# Shaping a minibinder for a viral tail protein

The target is a tail protein from a viral metagenome, possibly a single domain of it.

Target sequence: MKNIFSMDGVPGTTFTMTSTNASQALTAASLLSANGNRAIAALITCETNDVKFVFGTTPVSSGLGHVLGIGASIMINNSAGLKSFRFISSTADAHGVLQITPFFEPGR

Starting minibinder: SKKLREIREKFEEFFDENFSSFMDEVFQERIREFLEKNFPEEFSEYLEELYQNLKDIAKKAEEGMSIEIVREAAEEIIEDFFELVEAQ

Structure prediction before any mutation:
């Protein structure tokens, strides 16, 4: 397995998203470098309330999705995963906050 | 679907013809109006997401990102939206 944190990835600007009762993808603009390159990975940490997430489909509060618990982190290690990642509040009206740091390929 | 493909073609033409105004808030509102007029209510959450993504990428141009990169990113956001909707 490729170690995406320590080898070639350069951290970008950390941004936040707050889950809602509706499915959301990660903010597309926040996954672009100043040069317009796409993030190749992201570190995501959940705070406040649990969040549910999926890849390639729609998560459901109290239903379909992996639970990302308060204080837990995941690493998404490719651009396709970042594009297909969707999340929602694990329990309706109990919204979580994601702290997201994208990683980019170094200059060249 | 044939109807969705027609909507996509119309939206892409609308976007291409008006891209010079992409950063204009009036044009951003026209994008929202186009999307709401052409899609049933069941897609409203995906439409809001598309609108916000296009608005956010337009801000990158205001912050100095080249207009060619902004256009390419916006076109990819649009492509991703229609792929998502087609999968529904």
């Amino acid at each position: 397995m490729k170690n995406i944190f320590s080898m070639d990835g350069v951290p970008g600007t950390t941004f936040t998203m707050t889950s809602t009762n509706a499915s959301q993808a990660l903010t597309a603009a926040s996954l672009l470098s100043a040069n317009g390159n796409r993030a190749i990975a992201a570190l995501i940490t959940c705070e406040t309330n649990d969040v549910k997430f999926v890849f390639g489909t729609t998560p459901v509060s109290s239903g379909l999705g992996h639970v990302l618990g308060i204080g837990a982190s995941i690493m998404i290690n490719n651009s396709a995963g970042l594009k297909s990642f969707r999340f929602i509040s694990s329990t309706a009206d109990a919204h979580g906050v994601l702290q997201i740091t994208p990683f980019f390929e170094p200059g060249r | 679907s044939k109807k969705l493909r027609e909507i996509r073609e119309k939206f892409e033409e609308f976007f291409d013809e008006n891209f010079s105004s992409f950063m204009d808030e009036v044009f951003q509102e026209r994008i929202r109006e186009f999307l709401e007029k052409n899609f049933p209510e069941e897609f409203s959450e995906y439409l809001e997401e598309l609108y916000q993504n296009l608005k956010d990428i337009a801000k990158k141009a205001e912050e100095g990102m080249s207009i060619e990169i902004v256009r390419e990113a916006a076109e990819e956001i649009i492509e991703d939206f229609f792929e998502l909707v087609e999968a529904q």

Every structure and binding outcome here is a prediction, with no experimental measurement behind it.

## Mutant 1

Problem: What do the swaps Y46F, D56P and E76Q do to the starting binder?

Solution: Computed binding goes down sharply, so the start remains the baseline. No reliable complex emerges, leaving the causes to inference. Phenylalanine lacks the hydroxyl of binder Tyr46, which hydrogen-bonds to target Thr58, and glutamine cannot keep Glu76's salt bridge to target Arg38. Proline may also disrupt the binder's third helix.

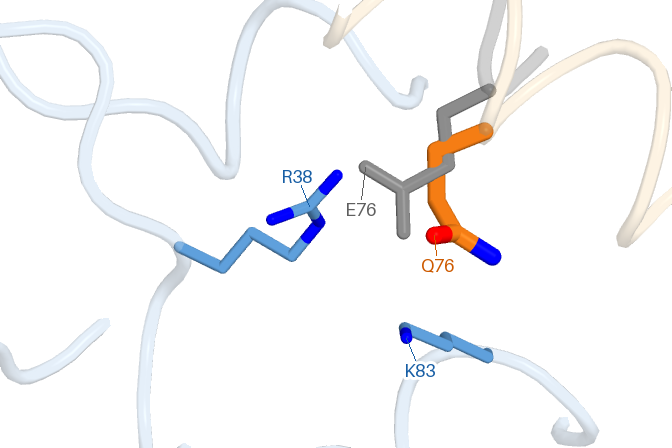
E76Q near target Arg38 and Lys83, with the old side chain gray, the new one orange and target residues blue. These views use one predicted model apiece and draw its polar contacts as dashes; only those that persist from model to model count as bonds in the text.

## Mutant 2

Problem: How do N53Q, M65V and I69A fare together?

Solution: Predicted affinity rises greatly, and this mutant becomes the baseline. In helix 3, binder Asn53 only grazes the target, whereas the longer Gln53 hydrogen-bonds to the backbone of target Leu26 and Ala28. The binder's loop residue Val65 settles against target Ala34, and Ala69 keeps the contact with target Gly36. Binder Lys60 also gains hydrogen bonds to the target backbone at Ala29 and Leu32. A closer fit is plausible, though no single swap can claim it.

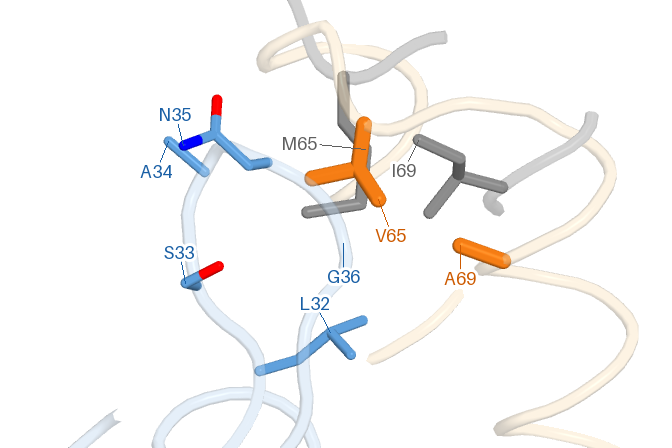
M65V and I69A beside the target stretch from Leu32 to Gly36.

## Mutant 3

Problem: What follows from shortening two side chains with Y46L and E76D?

Solution: Computed binding holds about level, and the baseline stays. Binder Leu46 gives up the hydrogen bond to target Thr58, while Asp76, in helix 4, forms salt bridges with both target Arg38 and Lys83. Loss and gain may cancel, or both may be small.

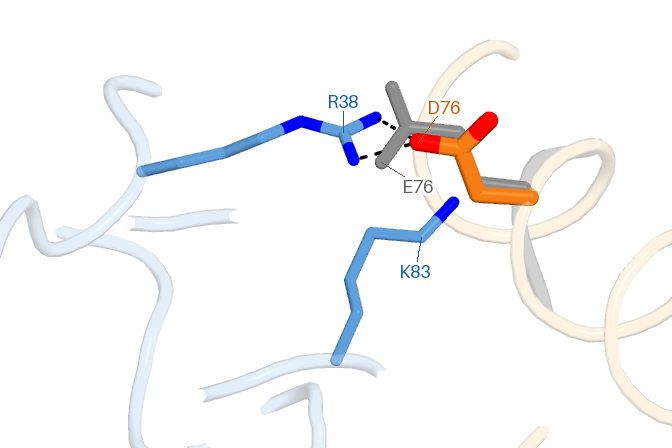
E76D with target Arg38 and Lys83.

## Mutant 4

Problem: Where do E49Q, E76P and L84R take the design?

Solution: They are predicted to destabilize the complex severely, and no trustworthy arrangement is found. In the baseline, binder Glu49 pairs with target Arg86, and Leu84 rests against that arginine and target Thr57. The swaps remove the acid, put a positive charge near another and insert proline into helix 4; any could be responsible.

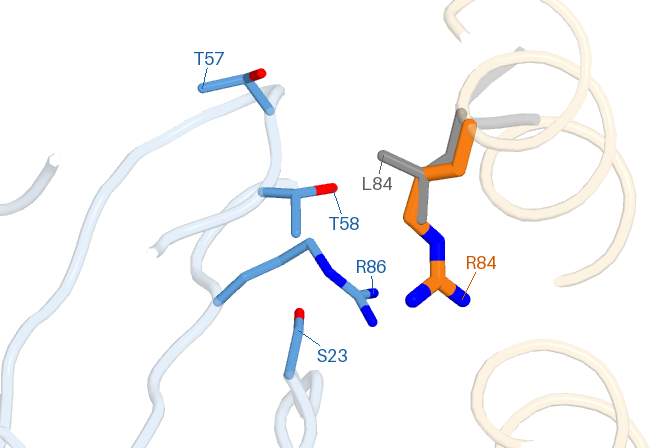
L84R overlaid on the baseline pose, near target Thr57, Thr58 and Arg86.

## Mutant 5

Problem: Do E45R and V65Q help or hurt?

Solution: The pair is expected to hurt badly. Binder Arg45 loses the contact glutamate makes with target Ala22. Gln65 trades packing against target Ala34 for backbone hydrogen bonds to target Ser33 and Gly36, while binder Lys60 lets go of target Leu32. New hydrogen bonds apparently need not repay what is lost around them.

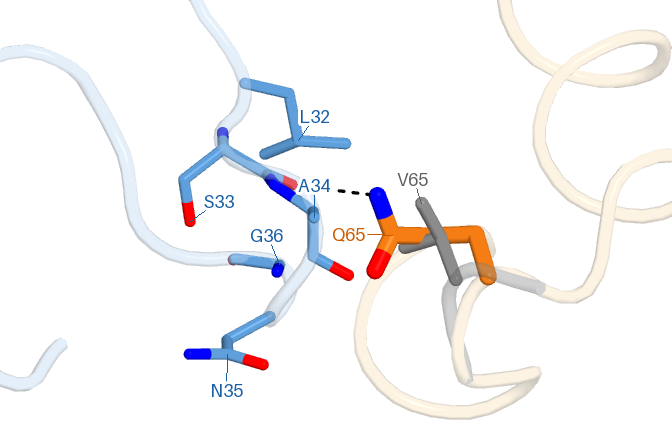
V65Q beside target Ser33, Ala34 and Gly36.

## Mutant 6

Problem: What about E45K and V65L at the same positions?

Solution: Predicted affinity falls. Binder Lys45 only brushes target Ala22, and Leu65 leans on target Gly36 instead of Ala34. Binder Lys60 loses its hydrogen bonds to the target backbone. Leucine may seat the loop differently, but the charge reversal at 45 could also be the cause.

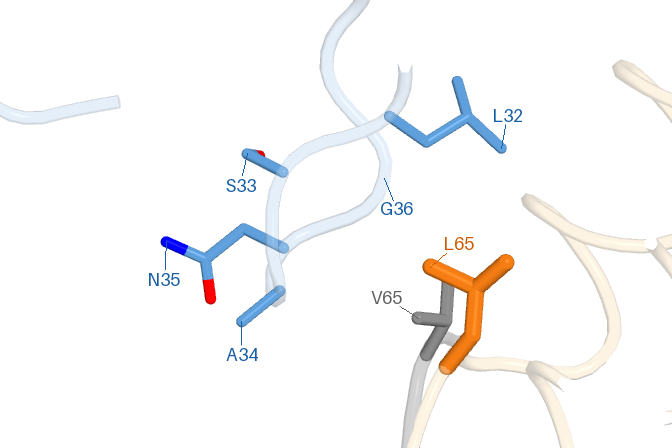
V65L beside target Leu32, Ala34 and Gly36.

## Mutant 7

Problem: How does helix 4 respond to A73V and F81H?

Solution: Computed binding goes up, and both swaps enter the baseline. Binder Val73 packs against target Leu32, which alanine scarcely reaches, and binder Val65 now meets that leucine too. His81 makes only glancing contact with target Arg86. Better hydrophobic cover for the leucine is the likelier explanation, although the swaps are not separated.

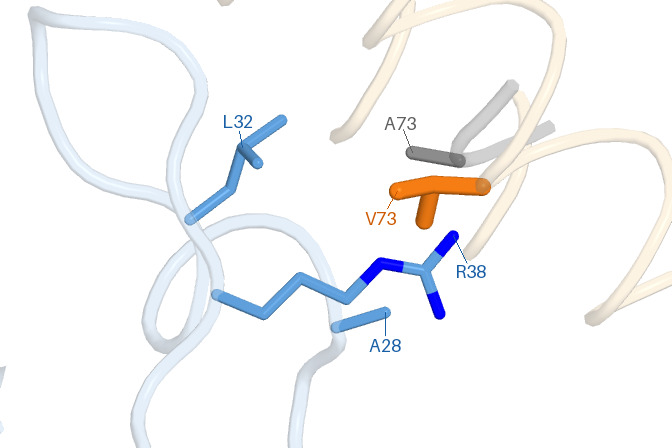
A73V among target Ala28, Leu32 and Arg38.

## Mutant 8

Problem: What would you expect from I57M and L84N?

Solution: They are predicted to destabilize the complex. Binder Met57 keeps contact with target Ala29 and adds Leu32, but binder Asn84 largely withdraws from target Thr57 and Arg86. A small polar amide probably replaces leucine poorly against the carbon-rich parts of those side chains, though methionine may have its own cost.

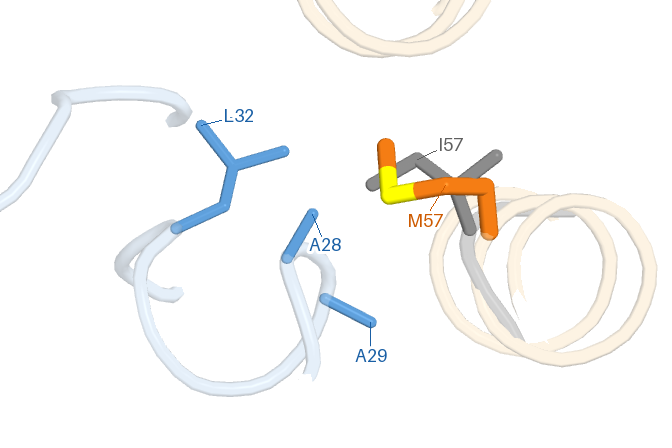
I57M facing target Ala28, Ala29 and Leu32.

## Mutant 9

Problem: What happens with E49K, I57T and V65Q?

Solution: Predicted affinity falls steeply, with no dependable binding mode to inspect. Lysine at binder position 49 would face target Arg86 with a like charge. The other swaps put polar groups where binder Ile57 covers target Ala29 and binder Val65 covers target Leu32 and Ala34, possibly compounding the damage.

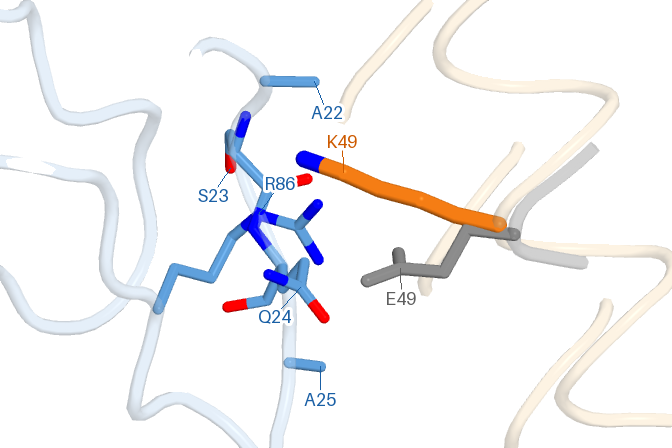
E49K placed on the baseline pose, near target Gln24, Ala25 and Arg86.

## Mutant 10

Problem: Suppose three acids are replaced, through E49F, D56L and E76Q. What then?

Solution: Computed binding goes far down, and the binder cannot be placed with confidence. Binder Glu49 and Glu76 supply the baseline's salt bridges to target Arg86 and Arg38, which neutral replacements cannot make. That seems the likely cost; the effect of replacing Asp56, which lies against target Thr27, is unclear.

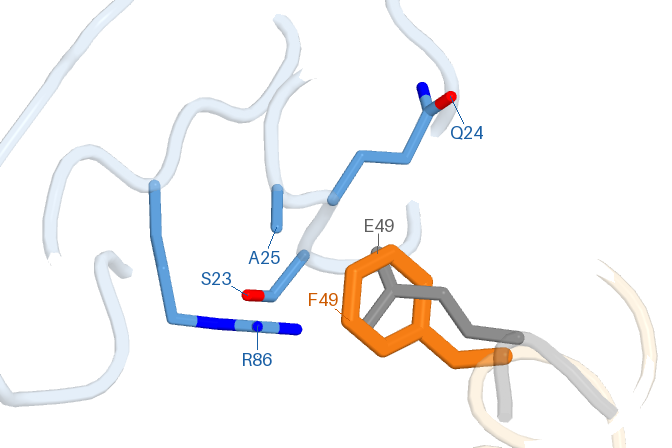
E49F superimposed on the baseline pose, with target Gln24, Ala25 and Arg86.

## Mutant 11

Problem: What do Y46L, E76D and D80T do in combination?

Solution: They are predicted to stabilize the complex and are carried forward as the baseline. Binder Asp76 bridges to target Lys83 as well as Arg38, and the backbone of binder Glu72 gains a hydrogen bond to that arginine. Leu46 releases target Thr58, while Thr80, like the aspartate before it, hardly meets target Lys83. Y46L and E76D make little difference in mutant 3, so either D80T or the swaps inherited since may tip the balance.

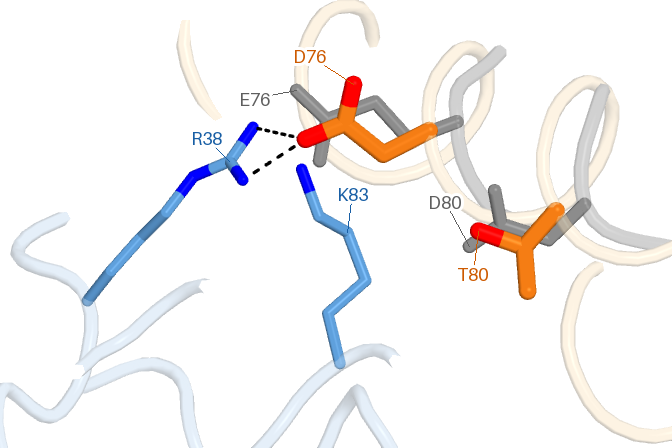
E76D and D80T alongside target Arg38 and Lys83.

## Mutant 12

Problem: Which way do Q28I, E49D and I57L move things?

Solution: Predicted affinity is essentially unchanged, and the baseline stands. Binder Asp49 preserves glutamate's contacts: packing with target Gln24, a hydrogen bond to the Ala25 backbone and the Arg86 salt bridge. Binder Leu57 keeps target Ala29 but loses Leu32, while binder Gln53 and Lys60 gain hydrogen bonds that may compensate. Binder position 28 makes no lasting contact either way.

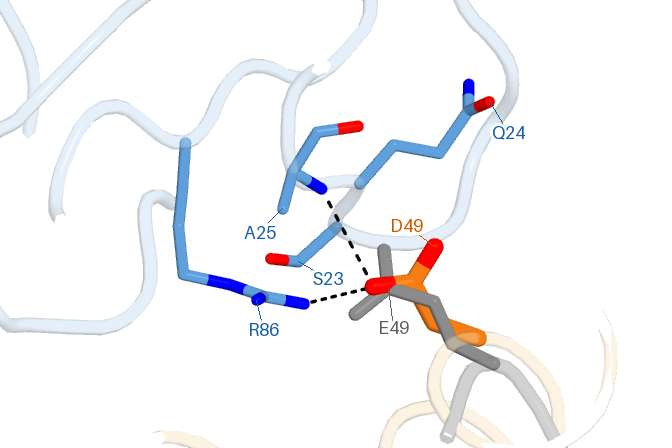
E49D next to target Gln24, Ala25 and Arg86.

## Mutant 13

Problem: How does the binder fare with E49L and L84I?

Solution: These swaps are expected to hurt greatly. Binder Leu49 loses both the salt bridge to target Arg86 and the hydrogen bond to target Ala25. Binder Ile84 still touches the arginine but leaves target Thr57. The missing carboxylate is the stronger suspect, given that the aspartate mutant holds level.

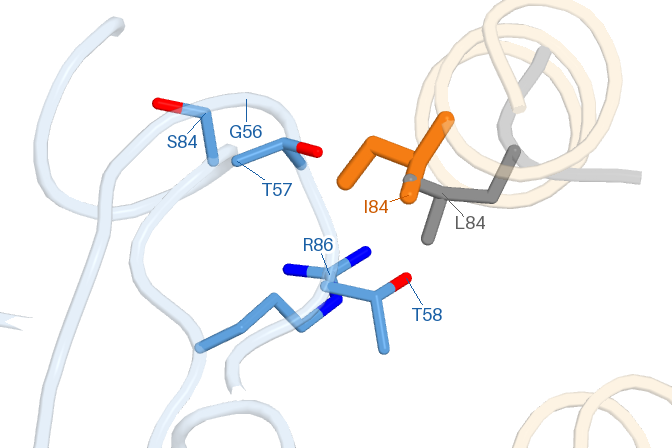
L84I near target Thr57, Thr58 and Arg86.

## Mutant 14

Problem: What is the effect of F43V with I57L?

Solution: Computed binding stays much the same, so neither is kept. Binder position 43 has no stable target contact before or after. Leu57 again touches target Ala29 without Leu32, and small gains and losses nearby appear to balance.

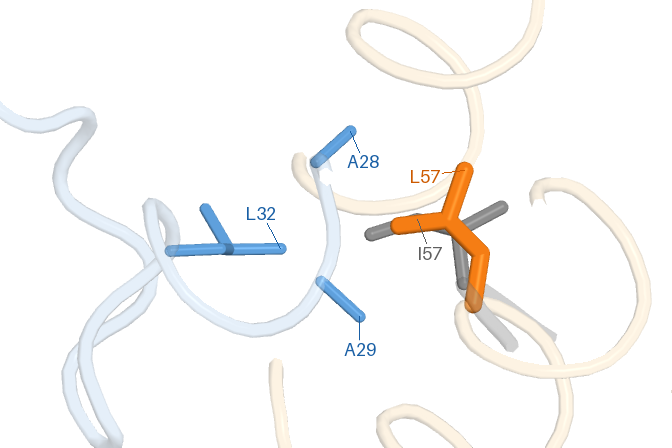
I57L opposite target Ala28, Ala29 and Leu32.

## Mutant 15

Problem: What do two aromatic swaps, I57F and T80Y, bring?

Solution: A large fall in predicted affinity follows, without a credible docked structure. A rigid ring may not fit where binder Ile57 meets target Ala29 and Leu32. Tyrosine could also crowd target Lys83, which binder Thr80 only skims.

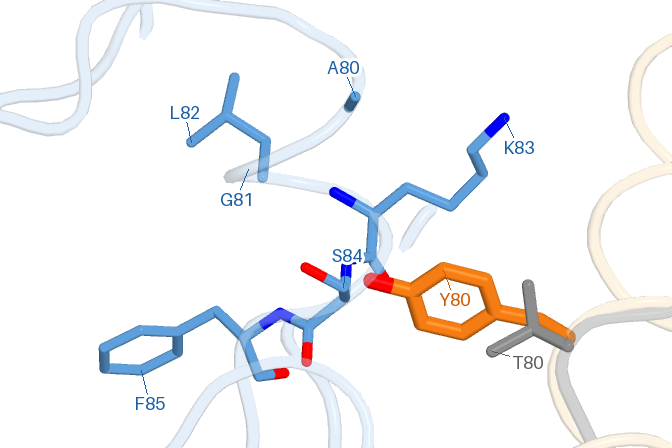
T80Y laid over the baseline pose, beside the target segment from Ala80 to Phe85.

## Mutant 16

Problem: How do E49D and I57L behave as a pair?

Solution: They are predicted to be about neutral, and the baseline is retained. Binder Asp49 again holds target Gln24, Ala25 and Arg86, while Leu57 keeps only target Ala29. The match with mutant 12 suggests that Q28I contributes little, and that charge matters more than length at binder position 49.

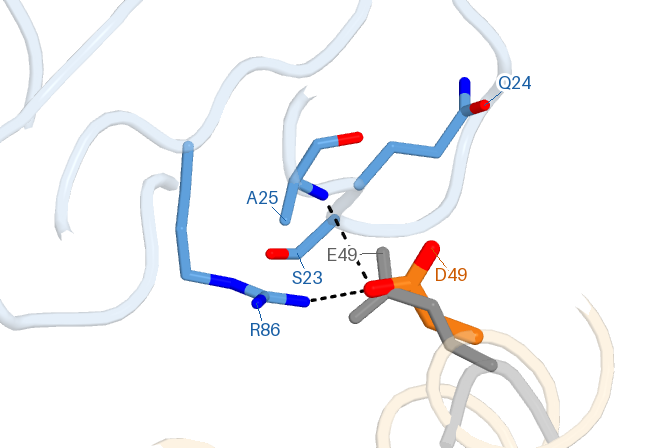
E49D with target Ser23, Gln24, Ala25 and Arg86.

## Mutant 17

Problem: And if I57L comes with F22I?

Solution: Computed binding scarcely moves, leaving the baseline in place. Binder residue 22 sits in a loop with no persistent target contact. Leu57 gives up target Leu32 and binder Ile77 gives up target Ala28, perhaps offset by binder Lys60's hydrogen bond to target Ala29.

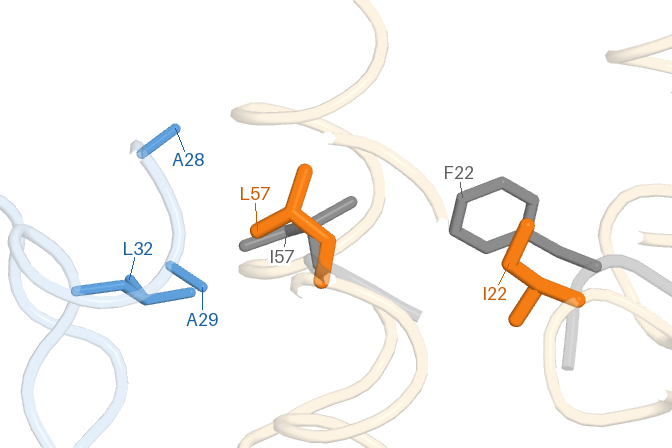
I57L and F22I, shown with target Ala28, Ala29 and Leu32.

## Mutant 18

Problem: What comes of D56W and V73F?

Solution: Predicted affinity falls. Yet binder Trp56 now packs against target Thr27, and Phe73 reaches target Ala28, Leu31 and Arg38 in addition to Leu32. The contacts do not explain this result; strain from fitting the rings is one possibility.

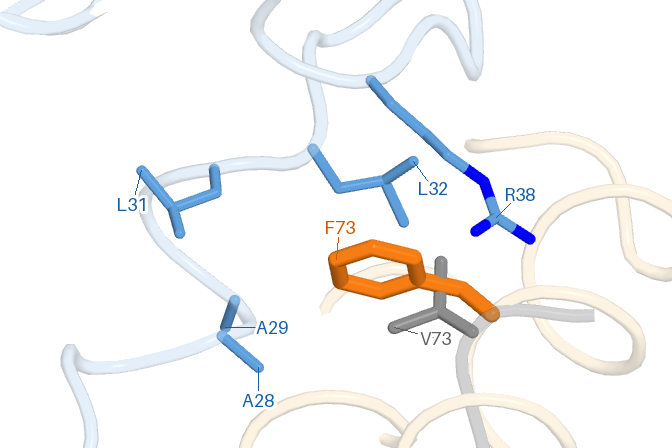
V73F among target Ala28, Leu31, Leu32 and Arg38.

## Mutant 19

Problem: How do I57E and Q88M affect the complex?

Solution: They are predicted to destabilize it heavily, and no convincing pose remains. Binder Gln88, at the chain's end, only grazes target Thr58. Suspicion therefore falls mainly on Glu57, which would bring a charge against the nonpolar target residues Ala29 and Leu32.

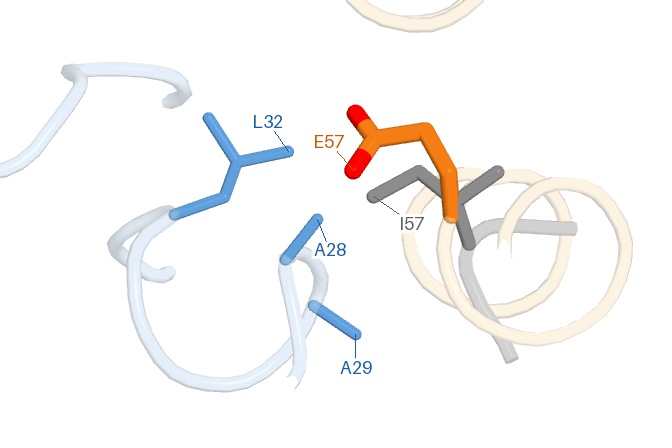
I57E set on the baseline pose, facing target Ala28, Ala29 and Leu32.

## What this target wants

The best design is mutant 11, with a confidently modelled interface and computed binding far above the start. It carries N53Q, M65V and I69A, then A73V and F81H, then Y46L, E76D and D80T.

Final sequence: SKKLREIREKFEEFFDENFSSFMDEVFQERIREFLEKNFPEEFSELLEELYQQLKDIAKKAEEGVSIEAVREVAEDIIETHFELVEAQ

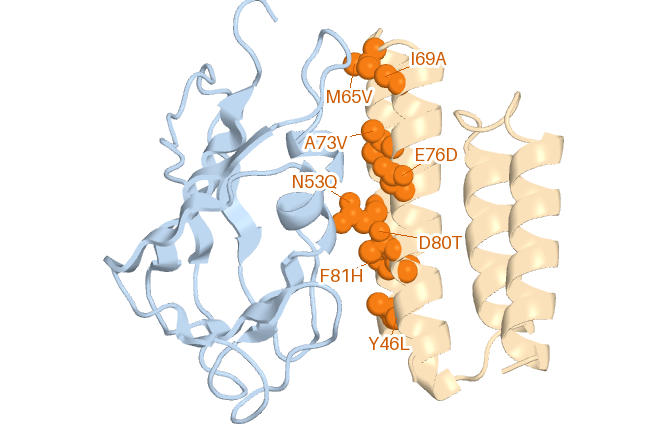
The final complex, with the target pale blue, the binder pale orange and side chains that differ from the start as orange spheres.

The predictions favor acids facing the target's positive charges: glutamate or aspartate at binder position 49 for target Arg86, and an acid at 76, where aspartate bridges to both target Arg38 and Lys83. They also favor side chains that hydrogen-bond to exposed target backbone, as binder Gln53 and Lys60 do.

Around target Ala28, Ala29, Leu32 and Ala34, modest hydrophobic residues do best: binder Ile57 (or leucine), Val65, Val73 and Ile77. Binder Ala69 suffices against target Gly36, and binder Leu84 covers target Thr57 and Arg86. The hydrogen bond from binder Tyr46 appears dispensable.

Because the swaps come in groups, each preference is an inference. With that caution, the predictions favor avoiding loss of the acid at binder position 49 or 76, positive charge at 45, polar residues at 57, 65 or 84, aromatic bulk at 57 or 73, and proline within the contacting helices.